# Side-chain replacements in a minibinder for a YkgJ family protein

The target is a YkgJ family cysteine cluster protein from Acidobacteriota, possibly a single domain of it. Its binding site combines an exposed strand, a hydrophobic patch and several acidic side chains.

Target sequence: MPHVPRPAADTQLVQIVDTALADASARSGPWLACRPGCTQCCHGVFEIHLLDAARLQEGLAKLRVNDPKRAARVEQRAHEAVERLSAEFPGDPETGLLDKTEEAEAAFEDFGNDEPCPALDPTTGTCDLYEYRPMTCRVFGPPVRDDRGGLGVCELCFQDAPQEEIVRCEMVPDPDGLETKLLAEVEKQEGTTRYTIVAFALNKD

Starting binder, 78 residues: VKEIEEELRKSPALKSLDYFERKFKGRWLKLVELKSGEEYWARYKRAKNPETGKKERYLAYYKVTDGKREEHLVLLKR

Backbone model:
């Protein structure tokens, strides 16, 4: 697994997105199902960028210092997840990088859909690396207007909400497109556009 | 009903769902507007096919204004 340093501007990007999420969450109020113990979005593997992996790896390194027993449990769950996932992984299980062929992308749609995230603590239902979570995890819940103008919302949220409430509570997580620029910089630096998954990013060696 | 299913299947918004499936695990409902102006929530969903007994991919959709959220499922063949 590549170990990529976070670009200096990544802290800015995370703050921009977290601020947008906090504002949308406040406006959404009881329309959000998100609360400690809600784990629906923590089941099923999803693609993360190498920048997301870098955030997670930094978070785990800090957790090793601040709470080594908790870090060891995250590492054990990640190791066990890699063992379960490697045989059918639609990529290179030695590097944790997904293949970009049409066949591999189709295979990924059915891959690991019931697999719990290794950062999820199964006892408490909370994320052990919450402050370092992938960008996907920072935009899930409230209605999101994406950069293509499309609107999406978590299936557990805004149930039976009128359309005007959904529009009132929209977030635009990154209006200036900073993430796209940082992802391109990391891809150029690393010489690959291949993605990975959380389990490989957190697996020790 | 089948005309709605055909229009949803052909919508460019639904063809982008493969990208979001990889990033959001199919739990993100996408807003789709039909030519009639009617709006639907749509996503991909894995469910058991009663004819084969296997979990297969479906297009799941329901009308935005339907307070009951009665999902309609259309089997996706690849």
């Amino acid at each position: 697994m590549p170990h990529v340093p976070r670009p200096a501007a990544d802290t800015q990007l995370v703050q921009i997105v977290d601020t947008a999420l906090a504002d949308a969450s406040a406006r959404s109020g009881p329309w959000l199902a998100c609360r400690p113990g809600c784990t629906q979005c923590c089941h099923g593997v999803f693609e993360i960028h190498l920048l997301d992996a870098a955030r997670l790896q930094e978070g785990l390194a800090k957790l090793r210092v601040n709470d080594p027993k908790r870090a060891a449990r995250v590492e054990q769950r990640a190791h066990e997840a890699v063992e379960r996932l490697s045989a059918e992984f639609p990529g290179d299980p030695e590097t944790g990088l997904l293949d970009k062929t049409e066949e591999a992308e189709a295979a990924f749609e059915d891959f690991g859909n019931d697999e719990p995230c290794p950062a999820l603590d199964p006892t408490t239902g909370t994320c052990d690396l919450y402050e370092y979570r992938p960008m996907t995890c920072r935009v899930f819940g409230p209605p999101v207007r994406d950069d293509r103008g499309g609107l999406g919302v978590c299936e557990l949220c805004f149930q039976d909400a009128p359309q005007e409430e959904i529009v009132r509570c929209e977030m635009v997580p990154d209006p200036d497109g900073l993430e796209t620029k940082l992802l391109a910089e990391v891809e150029k630096q690393e010489g690959t556009t291949r993605y990975t998954i959380v389990a490989f990013a957190l697996n020790k060696d | 009903v089948k005309e709605i299913e055909e229009e949803l299947r052909k919508s460019p918004a639904l063809k982008s769902l493969d990208y979001f499936e990889r990033k959001f695990k199919g739990r993100w409902l996408k807003l789709v507007e039909l030519k009639s102006g009617e709006e639907y929530w749509a996503r991909y969903k894995r469910a058991k096919n009663p004819e084969t007994g296997k979990k297969e991919r479906y297009l799941a959709y329901y009308k935005v204004t339907d307070g009951k959220r009665e999902e309609h499922l259309v089997l996706l063949k690849r």

Nothing here has been made or assayed, so all structures and effects on binding are predictions. Each variant is built on and compared with the parent, the best design up to that point.

## F24Y + R78D

This pair leaves computed binding about level. The binder's helical F24 rests against target T136, V139 and F140, whereas tyrosine keeps only T136. Binder position 78 has no lasting contact in either form.

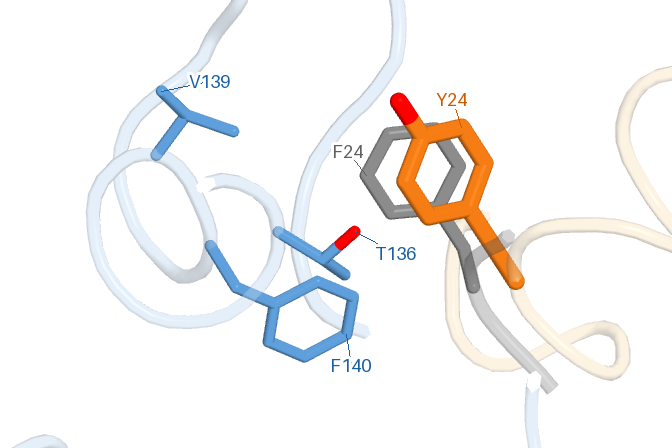
F24Y beside target T136, V139 and F140, with the old side chain gray, the new one orange and target residues blue. Dashes in these pictures mark polar contacts in a single prediction; the text goes by what most predictions agree on, which may be fewer bonds.

## K25R + R78M

The variant ranks alongside the parent. The binder's loop residue K25 lies against target V45 and F46 and hydrogen-bonds to the V45 backbone. Arginine keeps these contacts and adds G44 and a hydrogen bond to N113, to no evident benefit. M78 stays off the interface.

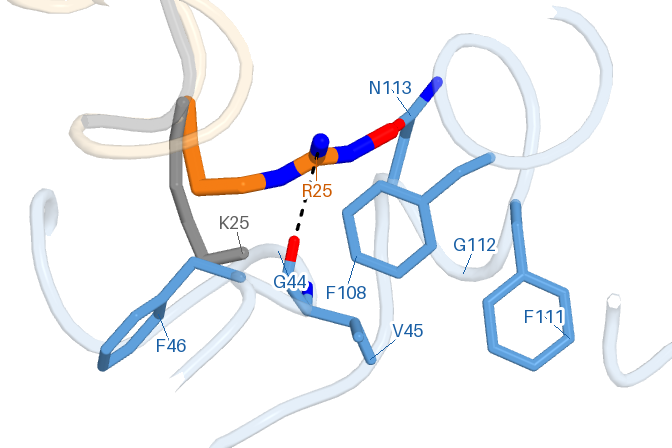
K25R near target V45, F46 and N113.

## F24Y

On its own, this replacement is predicted to be harmless. The tyrosine touches target T136 and V139 but loses F140. Its hydroxyl apparently offers this mostly nonpolar patch nothing extra.

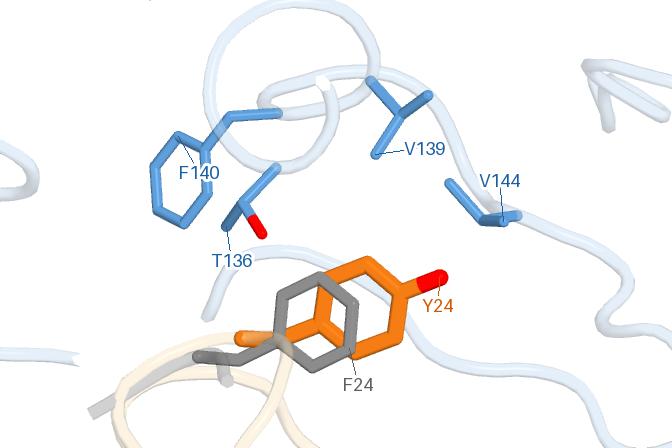
F24Y with target T136, V139, F140 and V144.

## K25V

Valine is predicted to be tolerated. Short and unable to donate a side-chain hydrogen bond, it gives up the lysine's hold on target V45 and F46, while binder R46 picks up target N113. The lysine's contacts seem dispensable here.

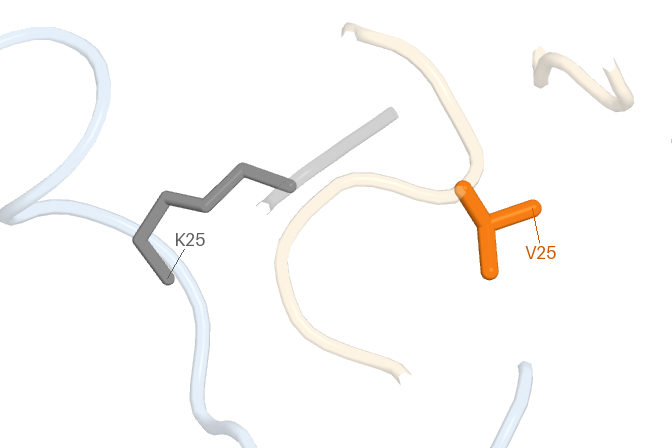
K25V, with the old binder laid onto the new pose and no target residue near enough to draw.

## E21P + R69V

This variant ranks worse. In the parent, binder E21 has no steady partner, while R69 hydrogen-bonds to the backbone of target E155 and F158 and touches Q159. The variant cannot be placed reliably, so its contacts are unknown. Proline may disrupt the binder's second helix, but the loss of R69 could also matter.

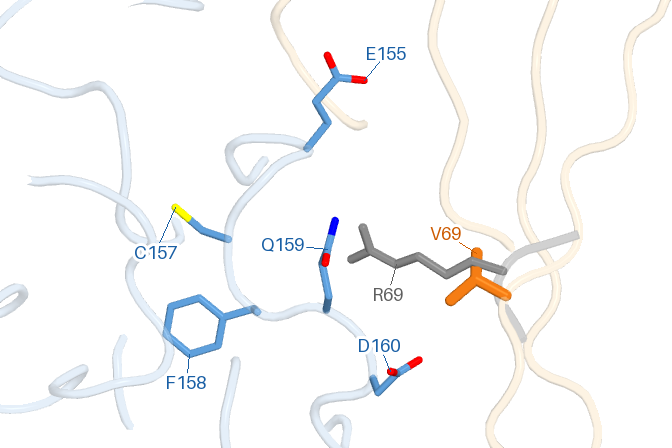
R69V laid onto the earlier design's pose, near target E155, F158 and Q159.

## W28H + R69A

Computed binding hardly moves. The binder's W28, on its first strand, covers target F140, V144, G152 and V153. In a shifted pose, histidine contacts F140, V153 and C154 and hydrogen-bonds to the C154 backbone, while binder F20 meets G152. Alanine drops the R69 contacts, so a gain and a loss may be cancelling.

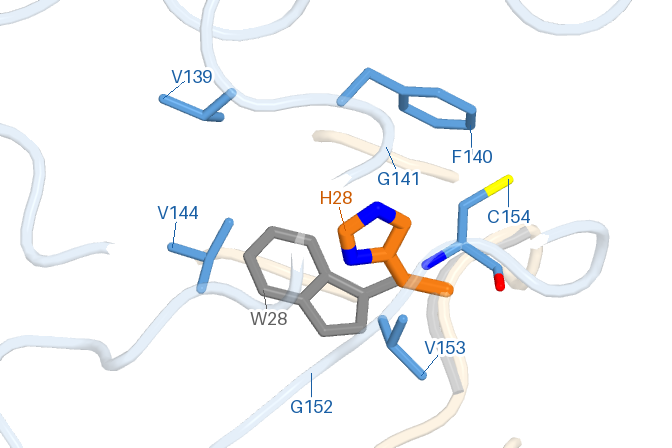
W28H among target F140, V144, V153 and C154.

## F20V + K25H

These replacements are predicted to be harmless. The binder's helical F20 only grazes target D146, so valine has little to lose. H25 trades the lysine's V45 and F46 contacts for a faint brush with target E109 and N113, again suggesting a permissive position.

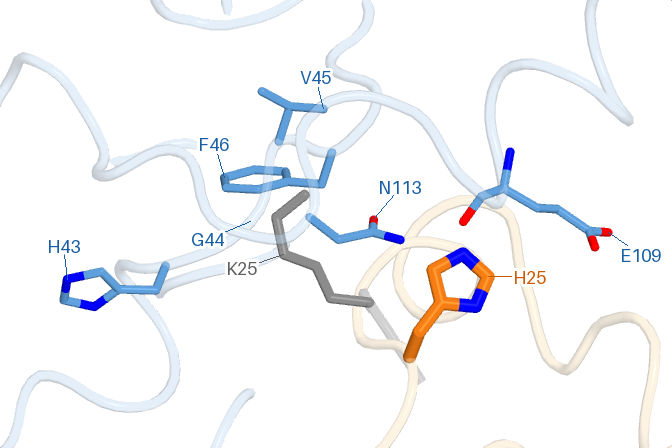
K25H near target V45, F46, E109 and N113.

## F20W + K68L

The ranking is essentially unchanged. The larger ring still only skims target D146, and binder loop position 68 swaps a marginal contact with target D160 for one with E155. Binder R69 gains a salt bridge to D160 but loses its hydrogen bond to the E155 backbone.

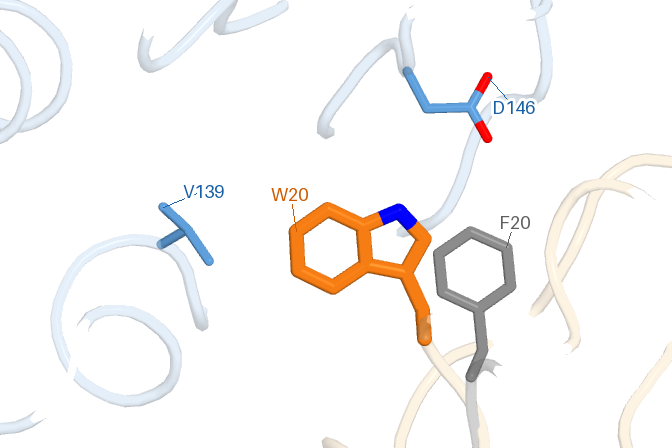
F20W near target V139 and D146.

## L29Q + R43V

Computed binding goes down. The binder's L29 pairs backbone to backbone with target V153 and leans on E155, which also forms a salt bridge with R43 on the binder's second strand. Valine cannot make that bridge, and glutamine makes position 29 polar. With no dependable pose for the variant, either could be responsible.

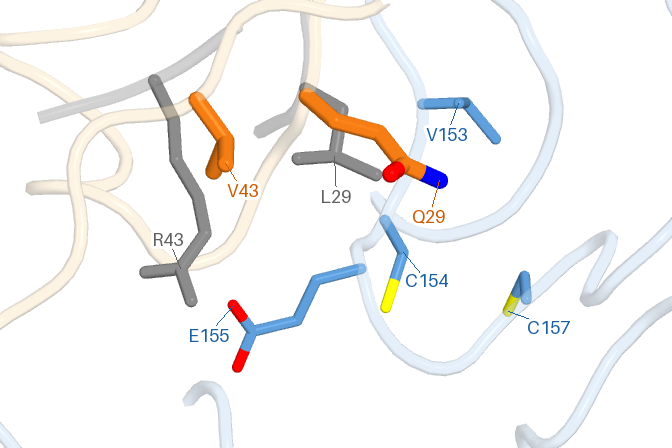
L29Q + R43V near target V153, C154 and E155.

## R22F + L29A

This combination ranks far worse. The binder's helical R22 engages target E47 through packing, a backbone hydrogen bond and a salt bridge. Phenylalanine removes the charge, while alanine trims the side chain that lay against target E155. Both are plausible causes, but the variant's position is too uncertain to show what happens.

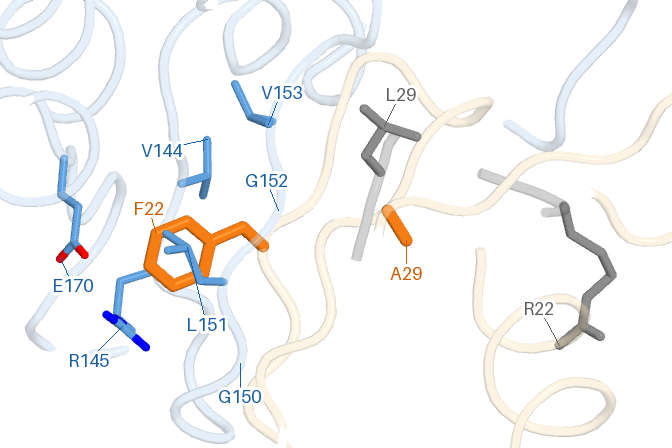
R22F + L29A laid onto the earlier design's pose, with target residues including L151, G152 and V153.

## E21D + R46E

The pair is predicted to be tolerated. Binder position 21 remains without a steady partner. On the binder's second strand, R46E turns a salt bridge with target D110 into a meeting of like charges. The contacts do not explain why this costs so little.

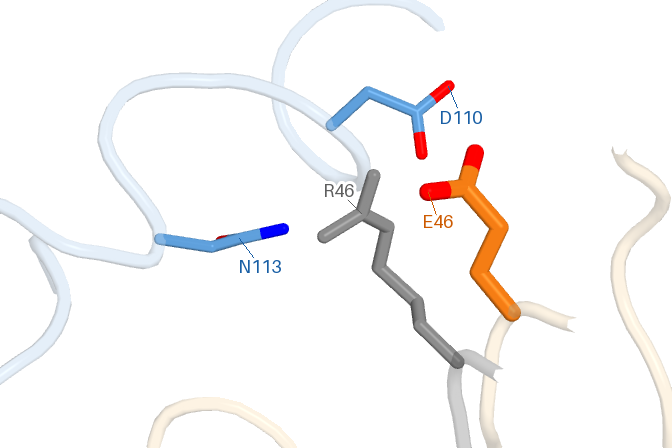
R46E beside target D110 and N113.

## R22K + K30L

Computed binding goes up sharply, and this variant becomes the parent. K22 still rests on target E47, but gives up the arginine's bonds to it and forms a salt bridge with E105. On the binder's first strand, L30 exchanges a salt bridge with target D146 for packing against G150 and L151, a surface suited to a nonpolar side chain.

Binder K15, Y19 and F20 now settle against target R148, D146 and G150, respectively. Meanwhile, binder W28 loses V144 and G152, and L31 stops packing against L151. The gain may reflect this wider rearrangement and cannot be assigned to one replacement.

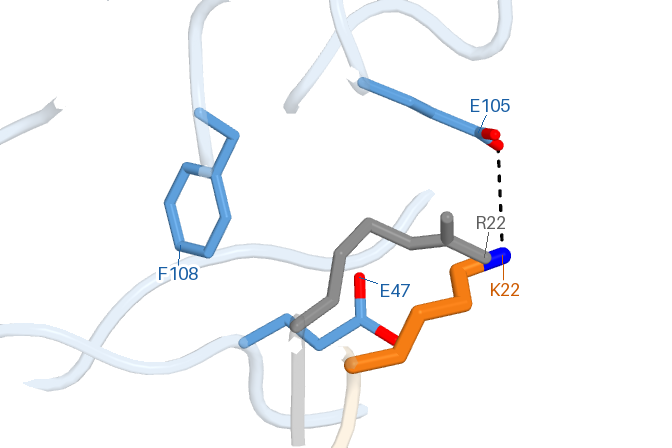
R22K with target E47, E105 and F108.

## L30G + E39G

These glycines are predicted to be harmful. G30 barely reaches target L151 and G152, losing the leucine's packing, and G39 drops the glutamate's contact with target Q163. Binder F20 also trades target V144 for L151. Both glycines sit in strands, so added flexibility may compound the lost contacts.

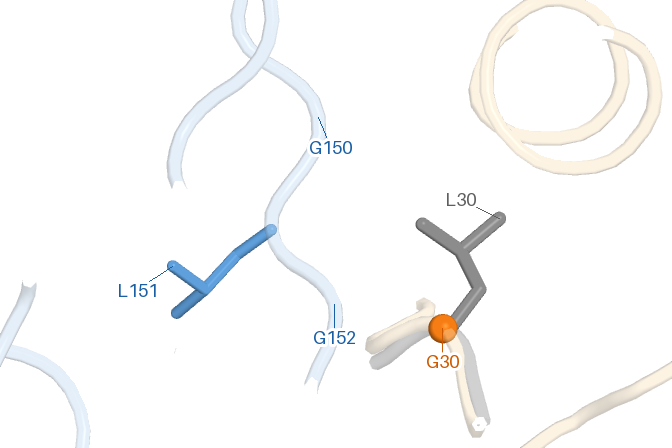
L30G beside target G150, L151 and G152.

## E33L

Leucine here ranks about the same as the parent. It turns a glancing contact between the binder's first strand and target Q163 into proper packing, and binder S16 gains a hydrogen bond to the G150 backbone. Neither translates into a clear advantage, and the replacement is not kept.

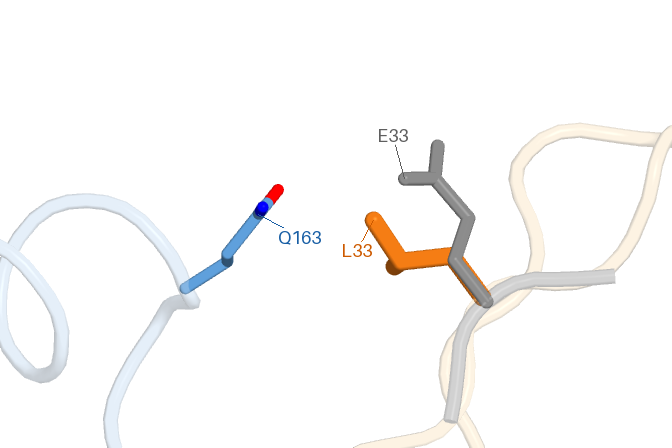
E33L next to target Q163.

## K22L

This replacement is predicted to be severely damaging. Leucine still touches target E47 but cannot form the salt bridge to E105. Binder K15 also loses target R148, and R27 loses a hydrogen bond to the G44 backbone. As the only replacement, it suggests that this acidic corner needs a positive charge, consistent with the earlier variant carrying R22F.

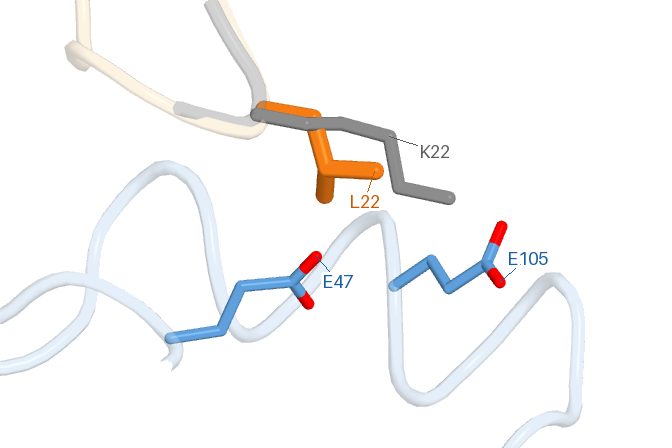
K22L with target E47 and E105.

## P12D + W28H

The variant ranks better and takes over as the parent. Binder P12 has no steady contact, whereas aspartate lies against target R148, a complementary charge. In the outgoing parent, W28 only skims target V153, C154 and E155. The smaller histidine nestles against F140, V153 and C154 and hydrogen-bonds to the C154 backbone.

Elsewhere, binder K68 gains a salt bridge to target E155, R27 switches a hydrogen bond from the G44 backbone to that of Q40, and F20 gains L151 as L30 loses it. W28H brought no net gain earlier, so the difference could lie in D12, the retained R69 or the changed parent.

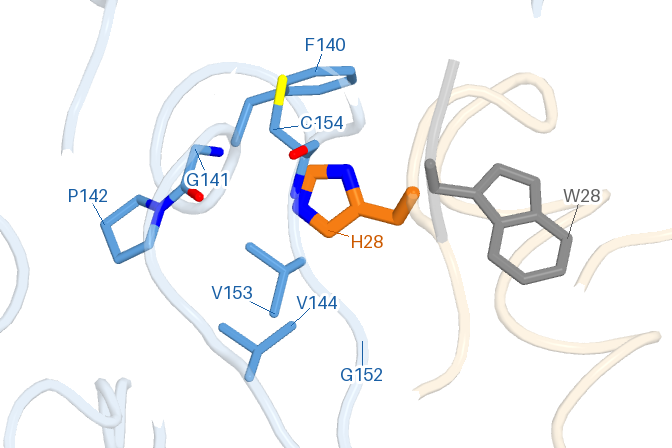
W28H among target F140, V144, V153 and C154.

## V64K

Lysine is predicted to be helpful, and it is carried forward. The valine in this binder loop has no steady target contact, but the longer side chain can donate a hydrogen bond to the backbone of target A161. Binder R69 gains contact with Q159, while K68 loses its bridge to E155. The added reach is a likely reason for the improvement.

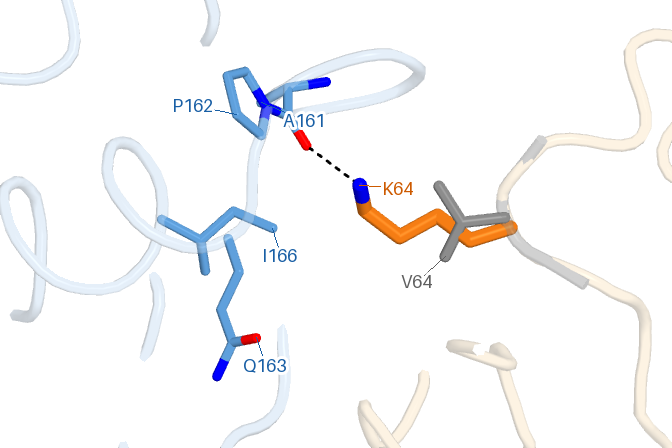
V64K near target A161, P162, Q163 and I166.

## The final design

The best design carries P12D + R22K + W28H + K30L + V64K. It ranks far better than the start, and its interface is predicted with confidence.

Final sequence: VKEIEEELRKSDALKSLDYFEKKFKGRHLLLVELKSGEEYWARYKRAKNPETGKKERYLAYYKKTDGKREEHLVLLKR

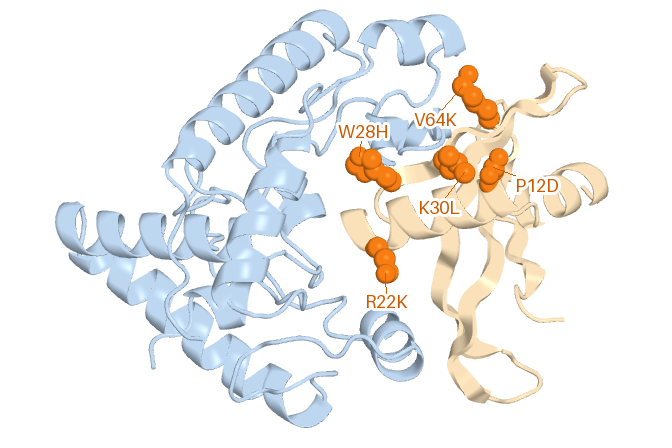
The final complex, with the target pale blue, the binder pale orange and side chains that differ from the start as orange spheres.

## What this target wants

The predictions favor a binder strand that pairs with the target's, joining binder L29 and L31 to target V153 and L151 through their backbones. Nonpolar side chains surround this pairing: binder F20 and F24 cover the region around target V144, L30 meets G150, and W41 meets V153 and I166.

Among polar contacts, the strongest evidence is for lysine at binder position 22, facing target E105. Lysine at 64, reaching the target's A161 backbone, is also favored on its own. Histidine at 28 and aspartate at 12 are supported only as a pair. Binder R27 and R43 hold target E155, though neither was replaced alone, while positions 25 and 46 proved forgiving in the starting design.

Above all, the predictions argue against a hydrophobic residue at binder position 22. On evidence from paired replacements, they also discourage proline at 21, glycine at strand positions 30 and 39, and giving up L29 or R43.